# Editing a minibinder against PqqD

The target is coenzyme PQQ synthesis protein D (PqqD) from Chitinophaga.

Target sequence: MSESVQTSLCKETIVRRNERNFLVSRIGEEVVLMDIHNGQYIGLNAVGSAIWEKLEQPVAIHDVVNALMQEYAISMQLCEQETLLFLQKMMQHRMLIVD

Starting binder sequence: MEKKEISPEEMIELAKSMSEEELKEFLKFFRDEAKEMIESAESEEELEKFYGYMTKSGMYVLSPKGSEKVFIKFRRFR

Modelled complex:
Amino acid sequence: MSESVQTSLCKETIVRRNERNFLVSRIGEEVVLMDIHNGQYIGLNAVGSAIWEKLEQPVAIHDVVNALMQEYAISMQLCEQETLLFLQKMMQHRMLIVD
Amino acid sequence: MEKKEISPEEMIELAKSMSEEELKEFLKFFRDEAKEMIESAESEEELEKFYGYMTKSGMYVLSPKGSEKVFIKFRRFR
């Protein structure tokens, strides 16, 4: 498990959420997870949960960004930057599957 | 609600046995505790202690400052 940013995420990368090793519950508009192998708890805020919901099926990152921009008043550059950062954190916690 | 100290392994098995309703209440407790700790922390050092302690208990907050700052400024058009 190197920090390697082992995987570079880019706009064309196809991703999907990885639920396999988590207990998941939705509390209001927030998603909360528990990793069943190490017992870690992970909470997502409302916007992070919106991203989680968009990852139910394989999807290109630029499509996630475009969808978020239809729901939120945000520039393309900022939305893309923050979405990529969020997905990198998901990958660090094994919450993301990269095709 | 959970007052007893139990091992992380026991906690995992308990959570796996819960109904959907029980699991929601269980995870809500941890979400509320995490939010309180994040809001009350006076420094990055306190947040790191929280993560270290809770790692053994299995709590971890994704993007506690960066993503939340950006997404807090989002306004939903609908």
């Amino acid at each position: 498990m190197s920090e390697s940013v082992q995987t570079s995420l880019c706009k064309e990368t196809i991703v999907r959420r990885n639920e396999r090793n988590f207990l998941v519950s939705r509390i209001g508009e927030e998603v909360v997870l528990m990793d069943i192998h190490n017992g870690q708890y992970i909470g997502l805020n409302a916007v992070g949960s919106a991203i989680w919901e968009k990852l139910e099926q394989p999807v290109a990152i630029h499509d996630v960004v475009n969808a978020l921009m239809q729901e939120y008043a945000i520039s393309m550059q900022l939305c893309e930057q923050e979405t990529l950062l969020f997905l990198q954190k998901m990958m660090q916690h094994r919450m993301l599957i990269v095709d | 609600m959970e007052k007893k100290e139990i091992s992380p392994e026991e906690m995992i098995e308990l959570a796996k046995s819960m109904s959907e309703e029980e699991l929601k209440e269980f995870l809500k407790f941890f979400r509320d505790e995490a939010k309180e700790m994040i809001e009350s922390a006076e420094s990055e050092e306190e947040l790191e202690k929280f993560y270290g302690y809770m790692t053994k208990s299995g709590m971890y907050v994704l993007s506690p400052k960066g993503s939340e700052k950006v997404f807090i400024k989002f306004r939903r058009f609908r």

All structures and binding outcomes described here are computed predictions, not measurements.

## Variant 1: L23F

Under L23F, the binder's predicted affinity moves sharply downward. In helix 2 of the binder, Leu23 rests against the target's own Leu23. With phenylalanine there, the complex can no longer be modelled reliably. Both side chains are hydrophobic, so the likely problem is the ring's size or shape. The starting design remains the parent sequence, on which the next edits are made.

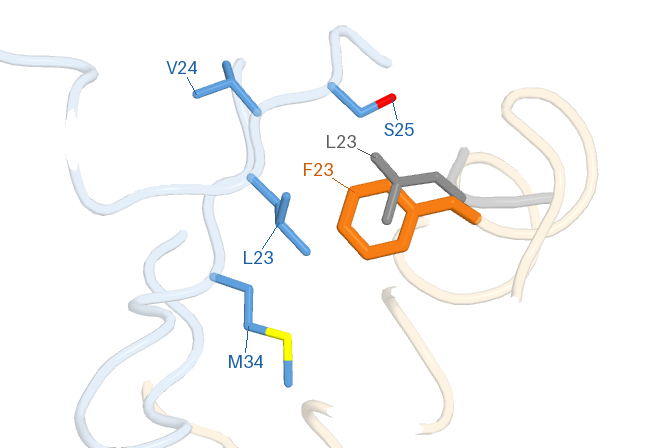
L23F, with the old side chain in gray, the new one in orange, and target Leu23, Val24, Ser25 and Met34 in blue. These views use one predicted model apiece and draw its polar contacts as dashes; a bond that most other predictions lack is treated as absent in the text.

## Variant 2: P8K+F30A+S57N

P8K+F30A+S57N is predicted to make a better binder. The binder shifts on the target, and Lys8 in its first helix reaches target Asn38, where proline had no lasting contact. Binder Ala30 still meets target Tyr41, so that contact needs no ring, while binder Asn57 finds no regular partner. No single edit can take the credit, and all three enter the parent sequence.

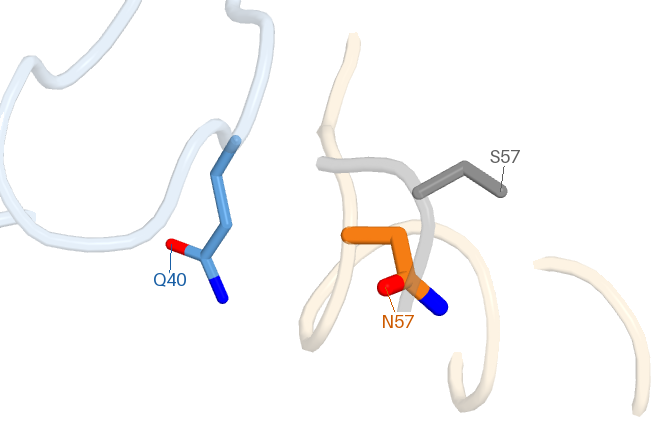
S57N, shown with target Gln40.

## Variant 3: K8T+I12E+F74L

Once K8T+I12E+F74L is introduced, binding is expected to fall far below that of the parent sequence, which is kept. No dependable bound arrangement emerges. In the parent, binder Lys8 touches target Asn38, binder Ile12 lies against target Met34, Ile36 and Gly39, and binder Phe74 has no lasting contact. Placing a carboxylate on the largely nonpolar patch beneath position 12 is a plausible cause, though it is not tested alone.

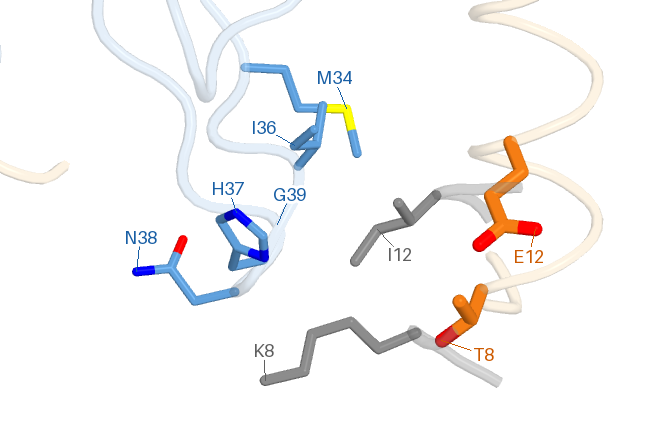
I12E and K8T laid onto the parent's pose, beside target Met34, Ile36, Asn38 and Gly39.

## Variant 4: I72N

After I72N, the binder shows a predicted gain in affinity, and the edit joins the parent sequence. Neither residue at this helix 3 position steadily touches the target, so the effect appears indirect. Binder Met11 now meets target Gly39, while target Gln40 gains a backbone hydrogen bond from binder Leu62 and packing from binder Pro64. Some contacts with target Met34 and Tyr41 disappear. The contacts do not reveal how asparagine brings this about.

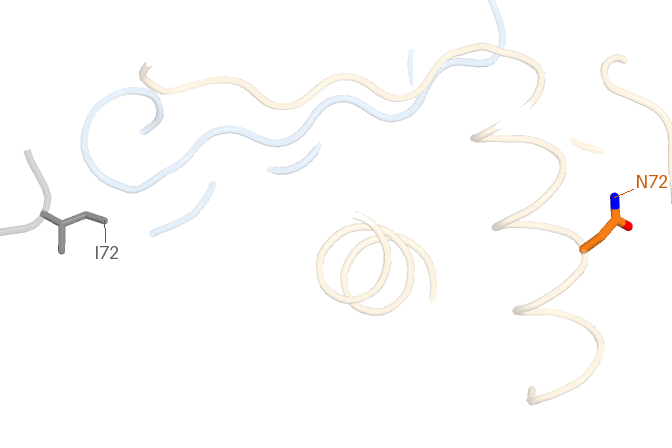
I72N, with the old binder laid onto the new pose and no target residue near enough to draw.

## Variant 5: I12F+M54Q+S63Q

The I12F+M54Q+S63Q variant is predicted to bind much worse and is set aside. Binder Phe12 still touches target Ile36 and Gly39 and adds His37. Binder Gln63 hydrogen-bonds to target Gln40, while binder Gln54 stays unengaged. However, target Gln40 loses its bond to binder Leu62, and target Gly39 loses binder Met11. The larger side chains may make their new contacts at the expense of more useful ones.

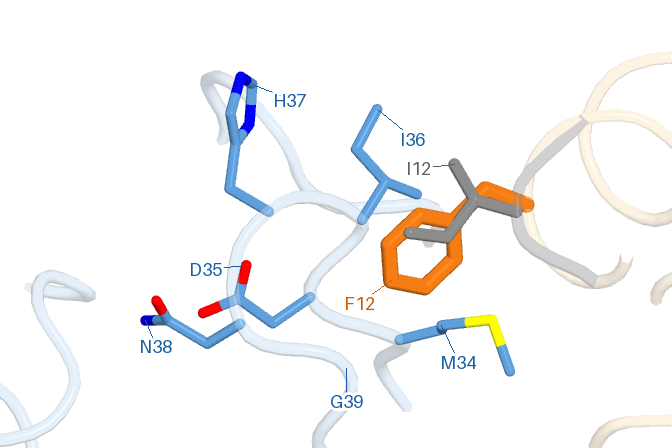
I12F beside the target stretch from Met34 to Gly39.

## Variant 6: K24E+L27W+A34W

Under K24E+L27W+A34W, modelled affinity drops steeply, so the parent sequence stands. All three edits lie in helix 2. Binder Leu27 sits against target Ser25, Val32, Leu33 and Tyr41; tryptophan keeps Val32 and Tyr41 but trades the others for Ile27 and Gly43. Binder Glu24 still touches target Ile27, and binder Trp34 finds no stable partner. The contact between the two Leu23 residues and the salt bridge from binder Lys35 to target Glu30 both vanish, suggesting that added bulk unseats the helix.

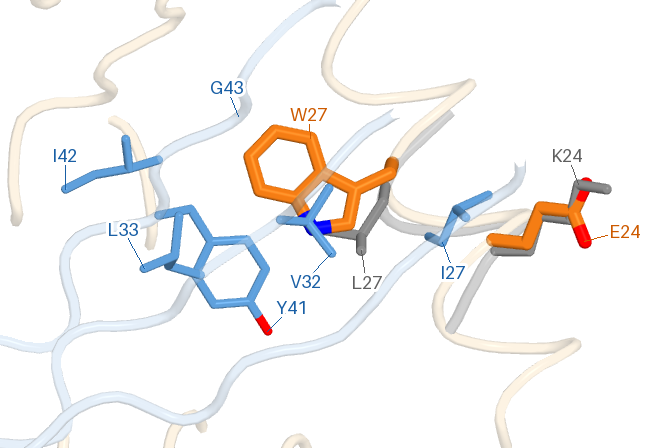
L27W and K24E near target Ile27, Val32, Tyr41 and Gly43, with the old binder laid onto the new pose.

## Variant 7: F50E+S67L+E68K

The prediction for F50E+S67L+E68K is a better binder, and all three edits are carried forward. In helix 3, binder Ser67 touches target Gln40 and hydrogen-bonds to the backbone of target Tyr41. Leucine gives up that bond but nestles against both residues and target Met34, which also regains binder Ala15. Binder positions 50 and 68 make no lasting contact before or after, so the added hydrophobic packing is the likeliest explanation, although it is not isolated.

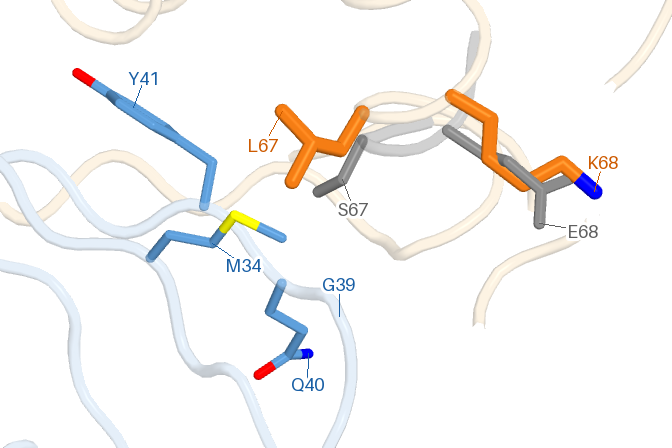
S67L and E68K with target Met34, Gly39, Gln40 and Tyr41.

## Variant 8: E36K+M54K+P64V

With E36K+M54K+P64V in place, binding is expected to stay about level with the parent sequence, which is retained. Neither new lysine engages the target, and neither did the residues they replace. In helix 3, binder Val64 keeps proline's contact with target Gly39 but not with Gln40. Binder Leu67 also parts from target Gln40, hinting that this packing is dispensable.

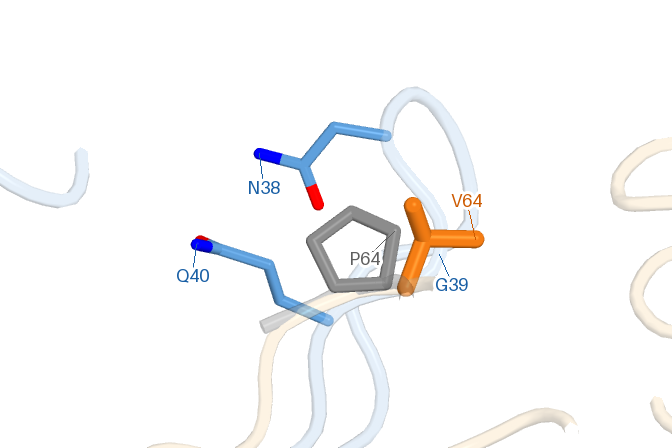
P64V beside target Asn38, Gly39 and Gln40.

## Variant 9: A41I+S43N+P64V

After A41I+S43N+P64V, predicted affinity is roughly on a par with the parent sequence, and the edits are not adopted. Binder positions 41 and 43 lie in a loop with no regular target contact. Binder Val64 again holds only target Gly39. A similar result with different companions suggests that valine is an acceptable substitute for this proline.

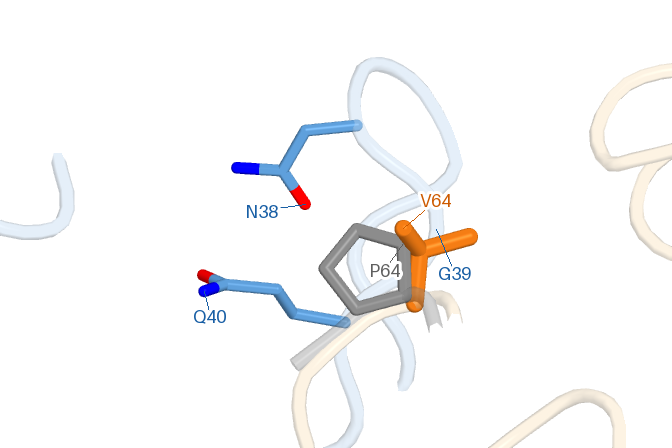
P64V in this variant, with target Asn38, Gly39 and Gln40.

## Variant 10: A30V+R31M+A34G

The A30V+R31M+A34G variant is computed to bind about as well, leaving the parent sequence unchanged. Binder Val30 keeps the contact with target Tyr41, while binder Gly34 loses alanine's faint one. Binder Met31 still touches target Ile27 but lacks arginine's contact with target Val32 and its salt bridge to Glu30. That charge pair seems nonessential, perhaps because binder Lys35 also pairs with the same glutamate.

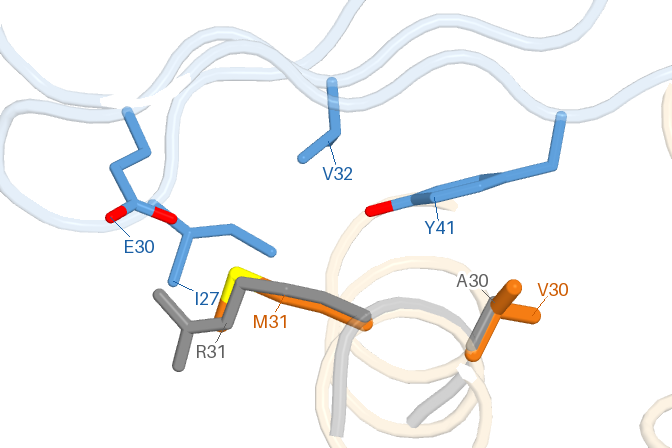
R31M and A30V with target Ile27, Glu30, Val32 and Tyr41.

## Variant 11: L27N+A30E+K35R

Under L27N+A30E+K35R, predicted affinity falls a long way, and the variant is dropped. Its position on the target becomes uncertain. In the parent sequence, binder Leu27 covers target Val32 and, with binder Ala30, target Tyr41. An amide and a carboxylate would be costly to bury on that surface. They are likelier causes than K35R, which preserves the positive charge facing target Glu30.

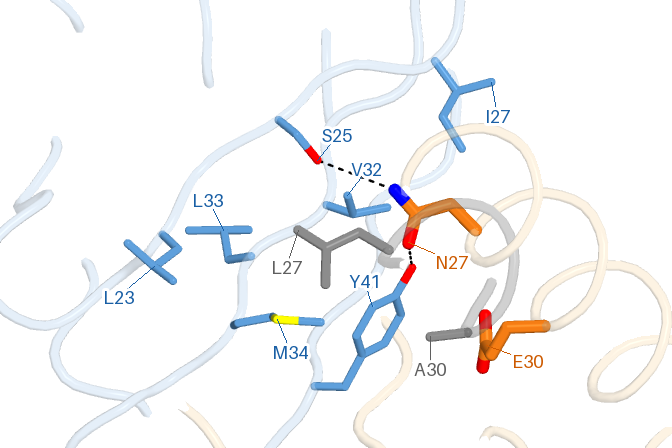
L27N and A30E with target residues including Val32 and Tyr41.

## Variant 12: M11E+A15G+A34Q

M11E+A15G+A34Q is modelled as a far worse binder and is not kept. Binder Met11 lies against target Met34 and Gly39, whereas glutamate only grazes target Ile36, His37 and Gly39. Binder Gly15 loses alanine's contact with target Met34, and binder Ile12 leaves target Ile36 and Gly39. Binder position 34 still just brushes target Tyr41. Helix 1 appears to lose its nonpolar grip, and glycine may also destabilize the helix itself.

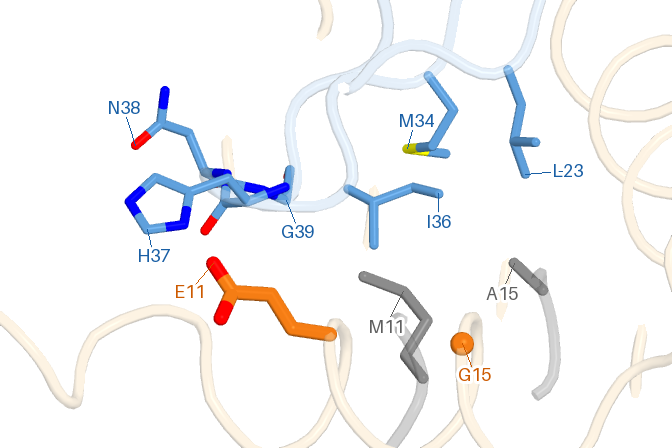
M11E and A15G near target Met34, Ile36, His37 and Gly39.

## Variant 13: Y60L

Once Y60L is made, binding is expected to remain about level, and the parent sequence stays. Binder position 60, in strand 2, forms a main-chain hydrogen bond with target Gly43 whether it holds tyrosine or leucine. Such a bond uses no side-chain atoms, which may explain the tolerance. New contacts from binder Leu60 to target Tyr41 and from binder Met59 to target Met95 bring no clear benefit.

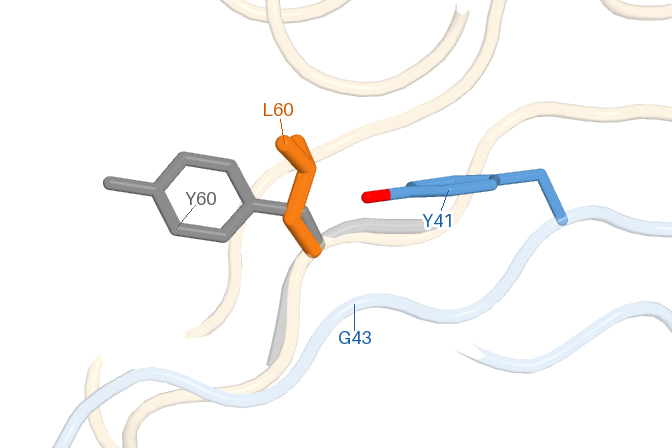
Y60L beside target Tyr41 and Gly43.

## Variant 14: L23Q+M59V+L67K

After L23Q+M59V+L67K, the binder shows a large predicted loss in affinity, and the edits are discarded. No trustworthy complex is obtained. In the parent sequence, binder Leu23 meets target Leu23; binder Met59 reaches target Ile42, Leu44, Phe86 and Lys89; and binder Leu67 covers target Met34, Gln40 and Tyr41. Making either leucine polar or shortening the methionine could each weaken the packing, and their shares cannot be separated.

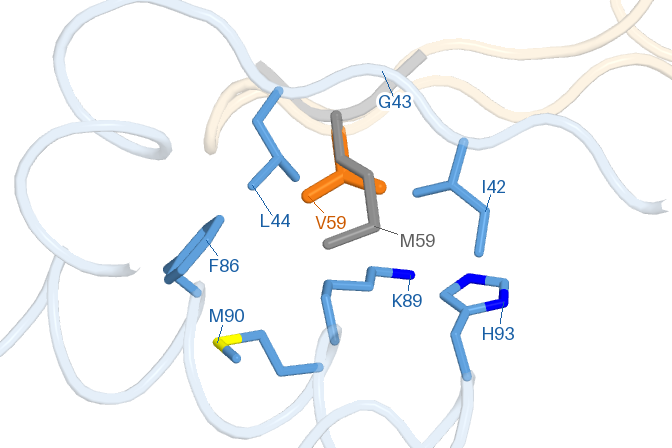
M59V among target residues including Ile42, Leu44, Phe86 and Lys89.

## Variant 15: T55D+Y60L+S63T

The T55D+Y60L+S63T variant is predicted to bind better and becomes the parent sequence. In strand 1, binder Asp55 touches target Lys89 as threonine did, and may add electrostatic attraction, though no salt bridge appears. Binder Leu60 keeps the backbone bond to target Gly43, and binder Thr63, like serine, only skims target Gly39 and Gln40.

Nearby, binder Met59 gains target His93 and Met95, while binder Gly58 loses a backbone bond to target Asn45. Since Y60L alone is neutral, the improvement probably involves one or both of the other edits.

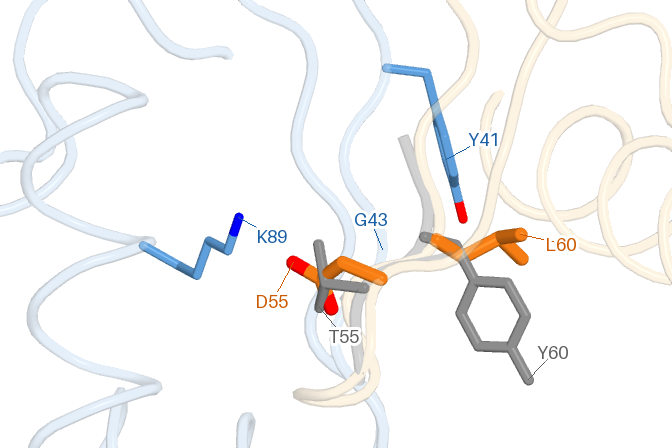
Y60L and T55D with target Tyr41, Gly43 and Lys89.

## Variant 16: A15E+Y53W+L60R

Under A15E+Y53W+L60R, computed affinity moves far downward, and the parent sequence is kept. Binder Glu15 contacts target Leu23 and Ile36 instead of Met34, and binder Ile12 loses target Met34 and Ile36. Binder Trp53 gives up tyrosine's light contact with target Gln40 and His93, while binder Arg60 preserves the backbone bond to target Gly43. A charge on the nonpolar face of helix 1 is a reasonable suspect.

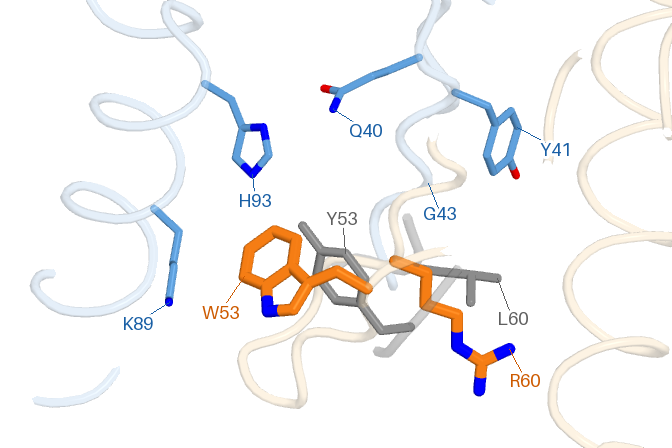
L60R and Y53W with target Gln40, Tyr41, Gly43, Lys89 and His93.

## Variant 17: A15W+K24Y+P64K

A15W+K24Y+P64K is predicted to give a much poorer binder and is left behind. Binder Trp15 extends beyond target Met34 to Leu23, Val24 and Ser25, but binder Ile12 loses target Met34 and Gly39. Binder Tyr24 settles against target Ile27, and binder Lys64 keeps target Gly39. The large indole may act as a wedge, touching more of the target while displacing its neighbours in helix 1.

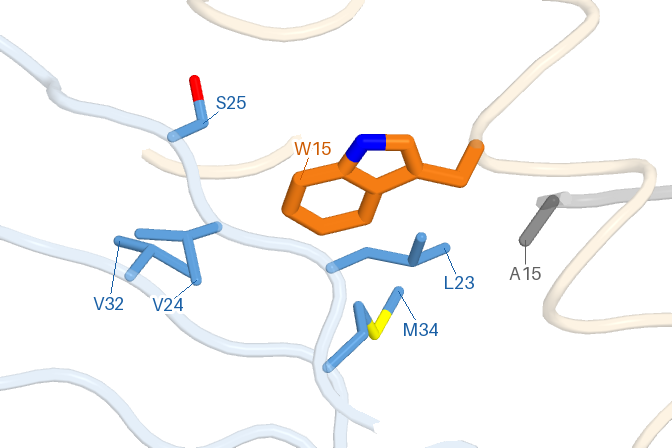
A15W with target Leu23, Val24, Ser25, Val32 and Met34.

## Variant 18: I12Q+A15L+T63Y

With I12Q+A15L+T63Y, binding is expected to decrease relative to the parent sequence, which is retained. Binder Gln12 exchanges isoleucine's packing against target Met34, Ile36 and Gly39 for hydrogen bonds to target His37. Binder Leu15 takes over the vacated patch and binder Tyr63 leans on target Gln40, but binder Met11 loses target Met34. The new hydrogen bonds, which must compete with water, may not repay the disturbed packing.

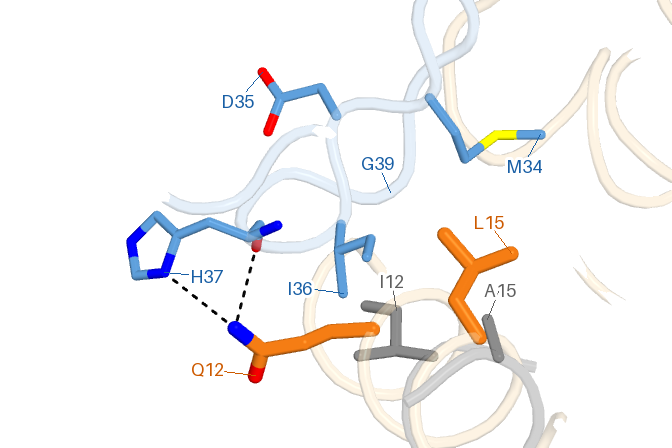
I12Q and A15L near target Met34, Ile36, His37 and Gly39, with the old binder laid onto the new pose.

## Variant 19: L23K+N57E+L67F

After L23K+N57E+L67F, the binder shows a heavy loss in predicted affinity, and the edits are not taken up. It shifts on the target, with binder Lys23 meeting target Ile27 instead of Leu23. Binder Phe67 keeps target Tyr41 but loses Met34 and Gln40. Binder Glu57 retains target Leu85 and Phe86 and adds Lys89. Any attraction to that lysine is probably outweighed by the loss of two well-fitting leucines.

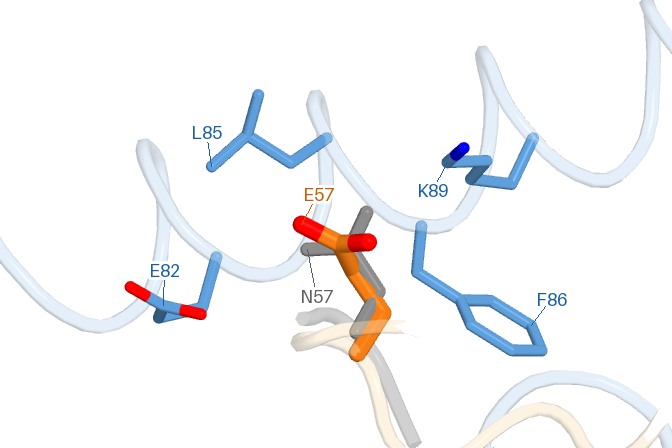
N57E with target Glu82, Leu85, Phe86 and Lys89.

## The final design

The best design is variant 15, which is predicted to bind far better than the start and has a confidently modelled interface. It carries P8K+F30A+F50E+T55D+S57N+Y60L+S63T+S67L+E68K+I72N.

Final binder sequence: MEKKEISKEEMIELAKSMSEEELKEFLKFARDEAKEMIESAESEEELEKEYGYMDKNGMLVLTPKGLKKVFNKFRRFR

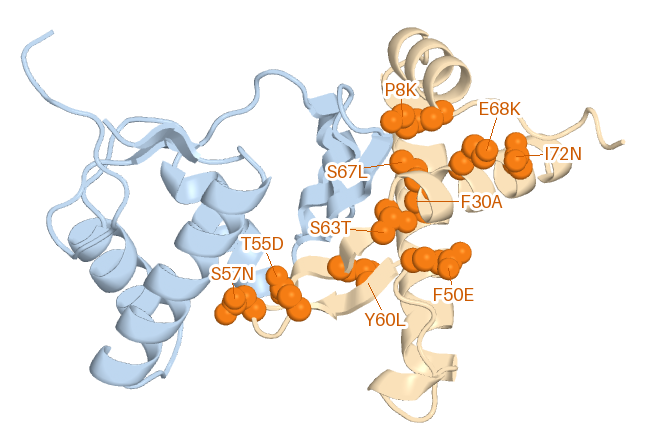
The final complex, with the target in pale blue, the binder in pale orange and side chains that differ from the start as orange spheres.

## What PqqD wants from a binder

The predictions favor closely fitted aliphatic side chains over the target's strands. Binder Met11, Ile12 and a small Ala15 cover the patch formed by target Met34, Ile36 and Gly39. Binder Leu23 meets target Leu23, binder Leu27 covers target Val32 and Tyr41, and binder Leu67 spans target Met34, Gln40 and Tyr41.

They also favor a paired strand, with binder Leu60 and Leu62 bonding through the backbone to target Gly43 and Tyr41. Beside them, the binder's long, flexible Met59 reaches among target Ile42, Leu44, Phe86 and Met90. Complementary charges face target Glu30 and Lys89, although the salt bridge from binder Arg31 appears optional. Binder positions 30 and 64 seem to accept valine, and position 60 takes tyrosine or leucine. Positions without steady target contact can matter too, as Asn72 shows.

The predictions disfavor variants with charged, polar or aromatic replacements at binder positions 12, 23 and 27, lysine or phenylalanine at 67, glutamate at 11, or any tested replacement of Ala15. Only L23F isolates such a penalty, and the rest are inferred from combined edits. Above all, they argue against gaining contacts with one side chain at the cost of its neighbours' packing.